# A helical minibinder against a glyoxalase-family domain

The binder covers a largely hydrophobic stretch of β-strands and an adjoining aromatic loop on its target, a glyoxalase/fosfomycin resistance/dioxygenase domain-containing protein from Betaproteobacteria. All structures and binding effects described here are computed, and none is measured.

Target sequence: MPQISPYLSFDGDCAEAMRFYERVLGGKLVALMTYGEGPPELQATVPVAFHGRVLHACLDLDGQTLMASDTAGEACGGPYEGQKGVSLALTYPTVSDAQRVFQALSEHGKVVMPMQRTFWAETFGMAVDQYGTSWLINGGAMS

Starting binder: MTEEEVIRLAAYMIQQALKSKDDEKAREWLKDYLKNLSEEEKKIFKDTVKAQFGEETAKKFLN

Predicted starting complex, target first:
Amino acid sequence: MPQISPYLSFDGDCAEAMRFYERVLGGKLVALMTYGEGPPELQATVPVAFHGRVLHACLDLDGQTLMASDTAGEACGGPYEGQKGVSLALTYPTVSDAQRVFQALSEHGKVVMPMQRTFWAETFGMAVDQYGTSWLINGGAMS
Amino acid sequence: MTEEEVIRLAAYMIQQALKSKDDEKAREWLKDYLKNLSEEEKKIFKDTVKAQFGEETAKKFLN
């Protein structure tokens, strides 16, 4: 079976977002490389102001990976329009972990659906975090 | 909620209802949840369910 790994795109705040996810979700940020840390020919592909932008970041969540980067500019892709058409789902065995993570992800973002009991989970909520990532959070078994 | 958020929510909730072993519990919960939506949001929700899952599924869980 193939592995699937999300690859998120940000518009300059990838490092901040990925450190935030490390704090909230746990795991280990195993890669974080900027354009300025790359070779001269790579650096030449972007304005100097973008050399602090993240070329590649990877958060390891117990063998699962969440990857991300910042956009390299708009000359080839147009303006950044945010993350679209995707949500990341987290499922926790316990209600307390789900609620803690939901609170942290939503604190400076948007609560789309507040954590509440549903017919399929002891608690469920939807949020968009301050960096524009959409989350679905389930906690507790309903069997 | 935006239209996109309502669409995503509707699809997710009906998938959970289809996995559920208790259709009546799902229907009653959904009935109560829809009361919290605006008339516009309700229309988007119901139209999404019909379009993605069919009329029979929409009747089963949303009537």
């Amino acid at each position: 079976m193939p592995q699937i790994s999300p690859y998120l795109s940000f518009d300059g705040d990838c490092a901040e977002a990925m450190r935030f996810y490390e704090r909230v979700l746990g795991g280990k940020l195993v890669a974080l490389m900027t354009y300025g840390e790359g070779p001269p020919e790579l650096q030449a592909t972007v304005p100097v102001a973008f050399h602090g932008r993240v070329l590649h970041a990877c958060l390891d969540l117990d063998g699962q990976t969440l990857m991300a980067s910042d956009t390299a500019g708009e000359a080839c892709g147009g303006p950044y329009e945010g993350q679209k058409g995707v949500s990341l789902a987290l499922t926790y065995p316990t209600v307390s972990d789900a609620q803690r993570v939901f609170q942290a992800l939503s604190e400076h973002g948007k609560v789309v659906m507040p954590m509440q009991r549903t017919f399929w989970a002891e608690t469920f909520g939807m949020a968009v975090d301050q960096y524009g990532t959409s989350w679905l959070i389930n906690g507790g078994a309903m069997s | 909620m935006t239209e996109e958020e309502v669409i995503r929510l509707a699809a997710y909730m009906i998938q959970q209802a289809l996995k559920s072993k208790d259709d009546e519990k799902a229907r009653e919960w959904l009935k109560d949840y829809l009361k919290n939506l605006s008339e516009e949001e309700k229309k988007i929700f119901k139209d999404t369910v019909k379009a993605q899952f069919g009329e029979e599924t929409a009747k089963k869980f949303l009537n």

Binder helix 1 runs across the strands toward the loop bearing target F119 and W120, which helix 2 also meets. The binder has 63 residues, so all higher numbers denote the target. Each candidate is built on, and compared with, the best design so far, called the incumbent.

## The strand face and the loop

If R8L+L30M is introduced, the predicted verdict is a large improvement in binding. On helix 1, position 8 exchanges hydrogen bonds to S87 and S134 for nonpolar contact with M126, while on helix 2, M30 meets F119 as leucine did. This candidate becomes the incumbent.

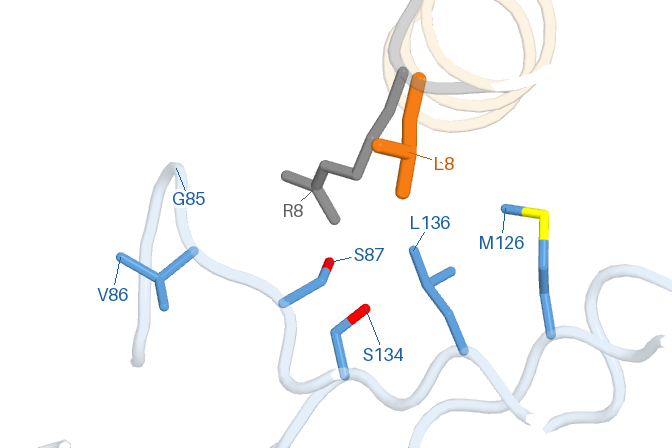
R8L near target S87, M126, S134 and L136, with the old side chain gray, the new one orange and target residues blue. Throughout, dashed lines are the polar contacts of just the one model drawn; the text follows the consensus of the predictions, so the two can differ.

M30L makes the binder engage the target better in the model, and is kept. Both side chains touch F119, so the contacts do not explain the preference. Because R8L is now the only difference from the start, it earns credit for the earlier gain, probably because leucine suits the hydrophobic surface at M126 and L136.

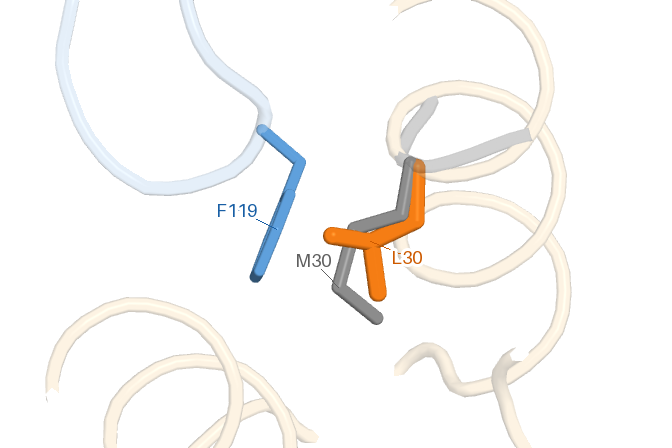
M30L beside target F119.

Summed up briefly, Y12H+A17F is predicted to be far worse. On helix 1, H12 retains the tyrosine's contacts with W120, F124 and L136 but loses its hydrogen bond to N138. F17 adds bulk against F119, and binder L9 loses M113 and F124. Either mutation could be responsible.

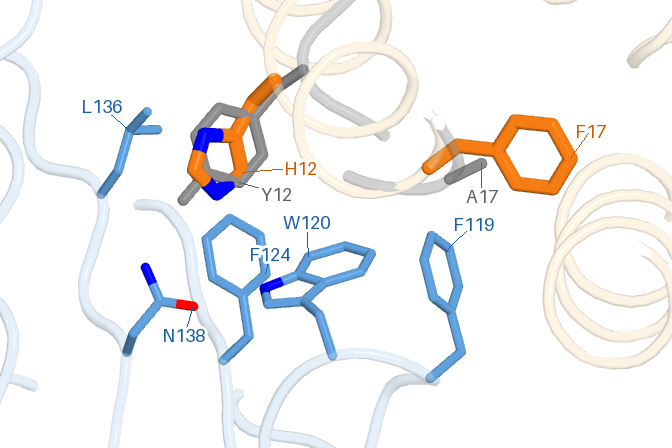
Y12H+A17F with target F119, W120, F124, L136 and N138.

Following E5V, computed affinity decreases sharply. Valine, early in helix 1, keeps V112 and gains M126, but cannot form the glutamate's salt bridge to K110; L9 also loses M113. Charge pairing appears more valuable here than extra nonpolar contact.

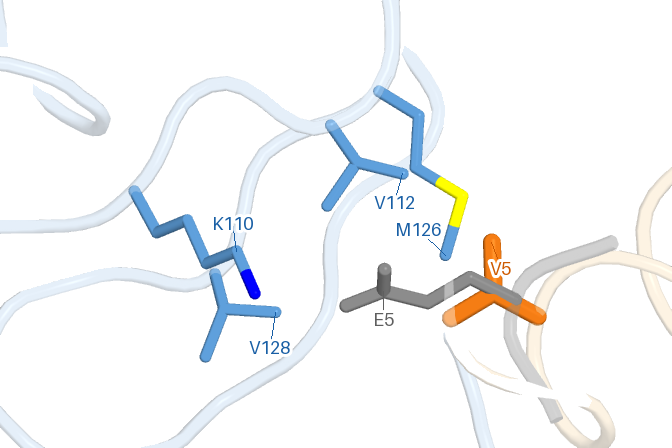
E5V among target K110, V112, M126 and V128.

## Where helices 1 and 2 meet the target

With A17K+W29F, predicted affinity falls steeply. K17 brings a long, charged side chain to F119. On helix 2, F29 keeps T118 and F119 but gives up M113, W120 and the tryptophan's hydrogen bond to the R117 backbone, for which phenylalanine has no donor.

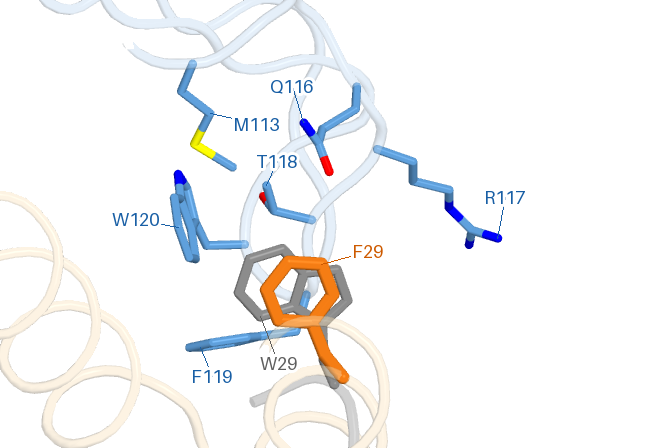
W29F beside target M113 and loop residues Q116 to W120.

Introducing A17Y+Y33V brings a large predicted impairment. Y17 still meets F119, but V33, on helix 2, scarcely reaches M113, against which the tyrosine rested. Binder M13 shifts from M113 to F119. Crowding at one position and lost reach at the other are both plausible causes.

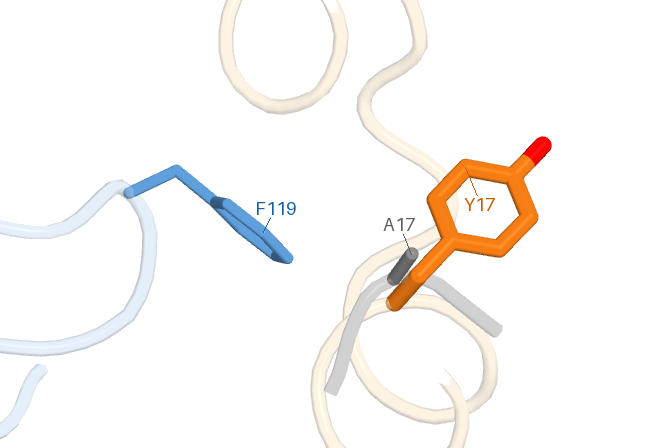
A17Y beside target F119.

L9I+K25I makes the modelled binder hold the target less well. L9 spans M113, F124 and M126, whereas I9 keeps only M126, perhaps because its branch lies closer to the backbone. On helix 2, I25 only grazes F119, which the lysine lay against.

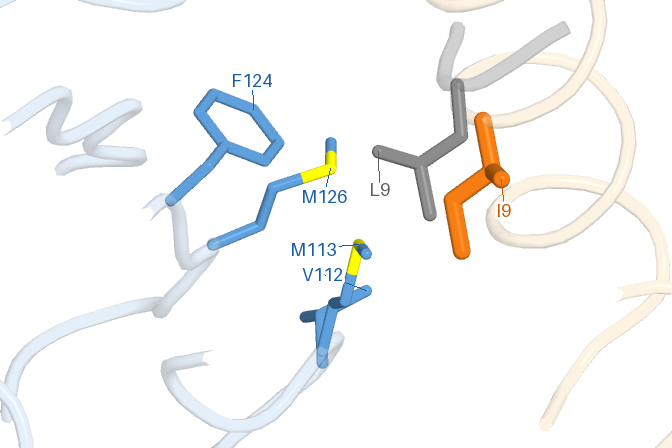
L9I among target V112, M113, F124 and M126.

## The periphery and the aromatic contacts

In a word, the prediction for I7K+Q52E is better, and both mutations are carried forward. Neither position 7 in helix 1 nor position 52 in helix 3 touches the target consistently, before or after. The added charges might suit the binder's own surface, but the contacts offer no explanation.

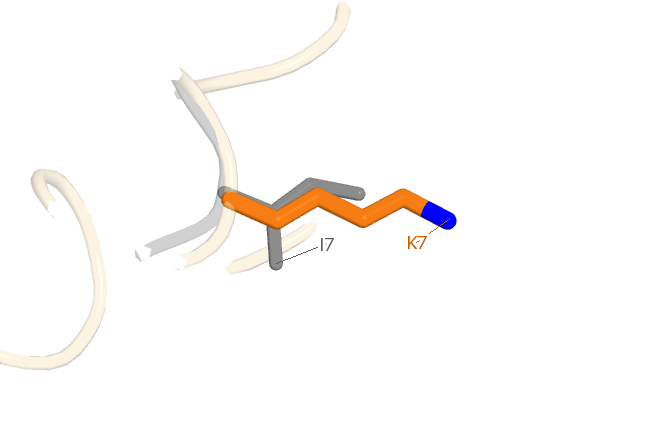
I7K, with no target residue close enough to be drawn.

After Y12I+L30F, computed affinity drops far below the incumbent's. I12 touches M126 and L136 but loses W120, F124 and the bond to N138, while F30 maintains contact with F119. Neighbouring binder residues L8 and L9 also lose contacts, suggesting that the tyrosine helps seat helix 1.

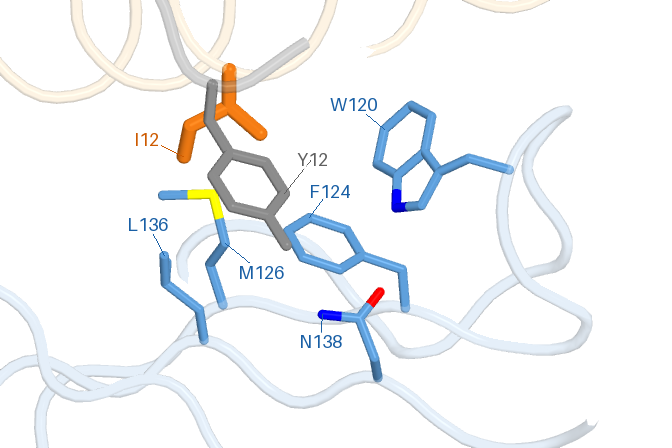
Y12I among target W120, F124, M126, L136 and N138.

Y33L is the next modification, and predicted affinity falls markedly. Leucine makes only glancing contact with M113, and despite some new contacts along helix 1, M13 loses M113, L9 loses F124 and L30 loses F119. As valine also falls short, this position seems to need the tyrosine's reach or flat ring.

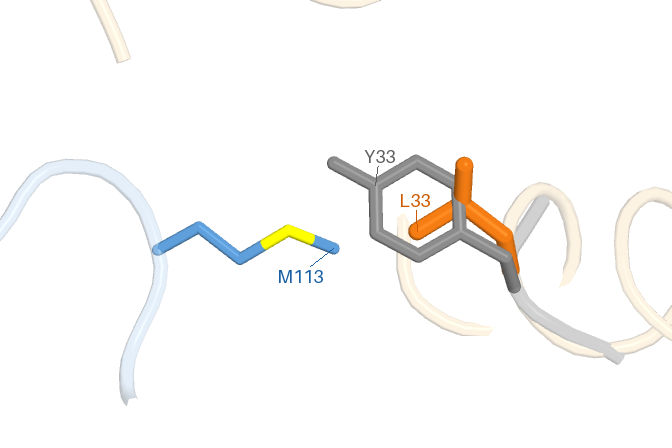
Y33L beside target M113.

If I14L+W29F is introduced, binding is expected to suffer. Position 14, in helix 1, has no steady target contact in either form. F29 keeps W120 this time but again loses M113 and the bond to R117, making it the likelier, though unisolated, cause.

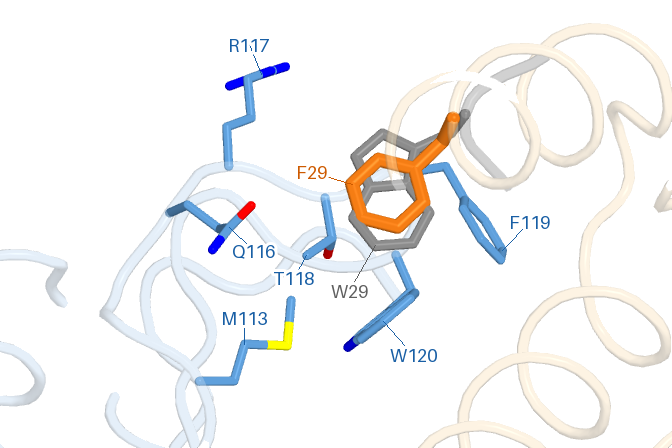
W29F beside target M113, R117, T118, F119 and W120.

Y12N+A26G makes the binder attach much less well in the model. The small, polar N12 merely brushes W120, F124 and L136 and does not bond to N138. On helix 2, glycine removes the methyl group that met F119 and may also loosen the helix.

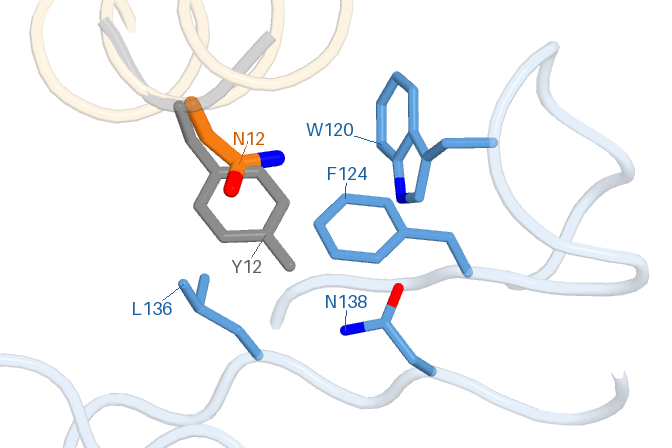
Y12N among target W120, F124, L136 and N138.

## The middle of helix 1 and its neighbours

M13A is best summed up as neutral in the prediction, and the incumbent stays. Alanine keeps W120 but loses M113, while L9 loses F124 and L30 loses F119. Those last two losses recur in poorer candidates, so they are unlikely by themselves to explain those outcomes.

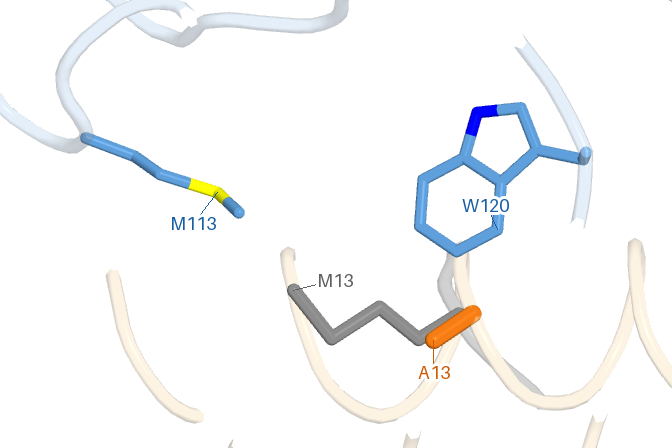
M13A beside target M113 and W120.

Following L8Q+W29Y, computed affinity decreases greatly. Q8 keeps M126 and restores the hydrogen bonds to S87 and S134, but loses L136. Y29 loses M113, W120 and the bond to R117. The polar contacts gained, including one from binder E4 to the G85 backbone, apparently do not compensate.

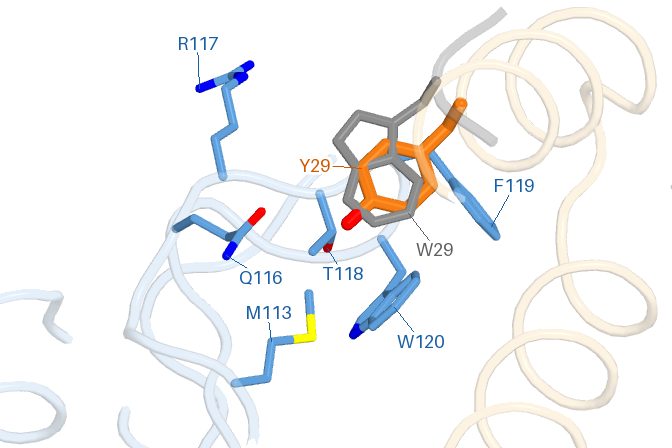
W29Y beside target M113 and loop residues Q116 to W120.

The binder next receives Y12F+K25L, and its predicted affinity falls. F12 preserves the ring contacts with W120, F124 and L136 but lacks the hydroxyl that bonds to N138, while L25 still meets F119. The decline is milder than in the other candidates altering Y12, suggesting that the ring and the hydroxyl each contribute.

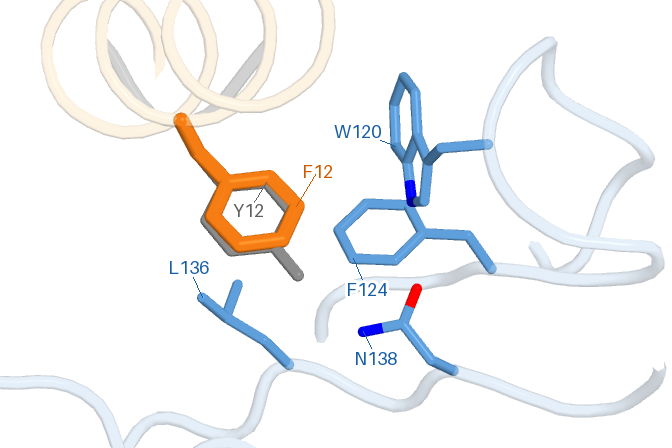
Y12F among target W120, F124, L136 and N138.

With A17N introduced, the predicted verdict is severe impairment. Asparagine still touches F119, but M13 shifts from M113 to F119, and L9 and L30 lose contacts. Every replacement tried here is larger than alanine, and this isolated one supports the inference that there is little room beside F119.

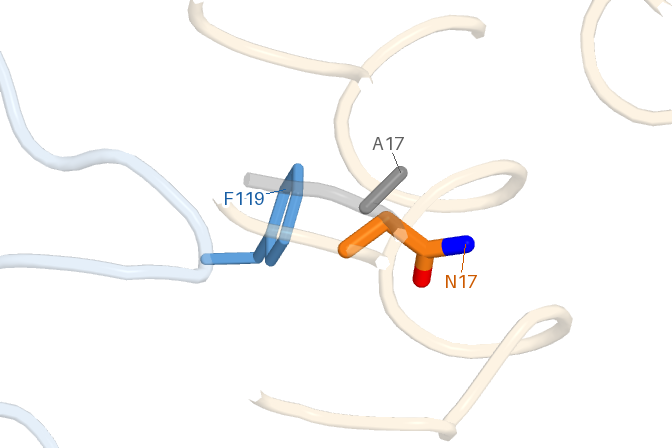
A17N beside target F119.

Y12R makes predicted binding far worse. The model cannot place this binder with confidence, so no new contacts can be assigned. A flexible, charged side chain is presumably a poor substitute for a ring among W120, F124 and L136.

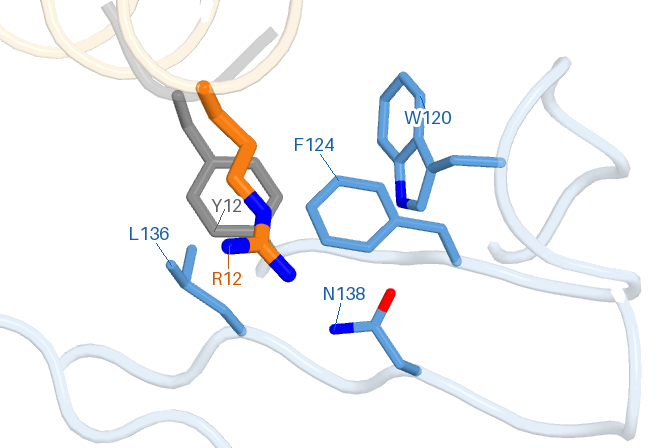
Y12R with target W120, F124, L136 and N138.

For K25A+L30Y, the prediction in a word is worse. A25 hardly reaches F119, and Y30 has no steady target contact, so helix 2 gives up two contacts with that ring. W29 also loses M113. The share owed to each mutation is unresolved.

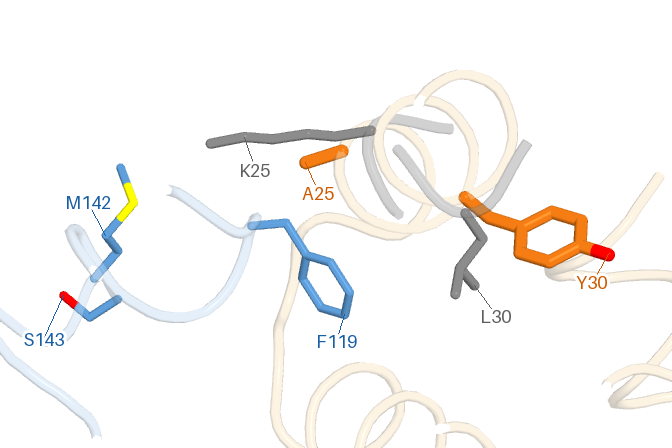
K25A+L30Y near target F119, M142 and S143.

## The resulting design

The best design carries I7K+R8L+Q52E. It is predicted to bind far better than the start, and its interface is modelled with confidence.

Final binder: MTEEEVKLLAAYMIQQALKSKDDEKAREWLKDYLKNLSEEEKKIFKDTVKAEFGEETAKKFLN

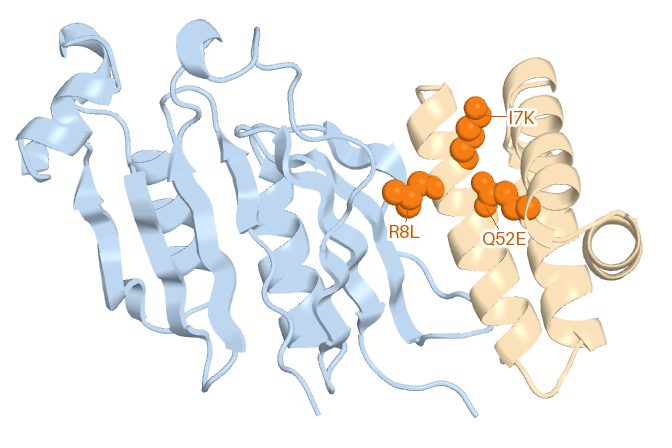
The whole final complex, with the target pale blue, the binder pale orange and side chains that differ from the start as orange spheres.

## What the target wants from a binder

Over the strands, the predictions favor leucine at binder position 8, against M126 and L136, even at the cost of hydrogen bonds to the nearby serines. They also favor glutamate at 5 to pair with K110, and tyrosine at 33 to reach M113. Tyrosine at 12 appears central, with its ring among W120, F124 and L136 and its hydroxyl at N138. Leucine at 9 seems preferable to isoleucine, although that comparison includes a second mutation.

At the loop, the predictions favor alanine at 17 and leucine at 30, both against F119. Evidence from paired mutations supports keeping K25, A26 and especially W29, which combines broad nonpolar contact with a hydrogen bond to the R117 backbone. Position 13 tolerates alanine, and K7 and E52 are favored together for reasons the interface does not reveal.

The changes to avoid, on these predictions, are enlarging position 17, removing the charge at 5, returning a polar side chain to 8, and replacing the aromatic residues at 12, 29 or 33.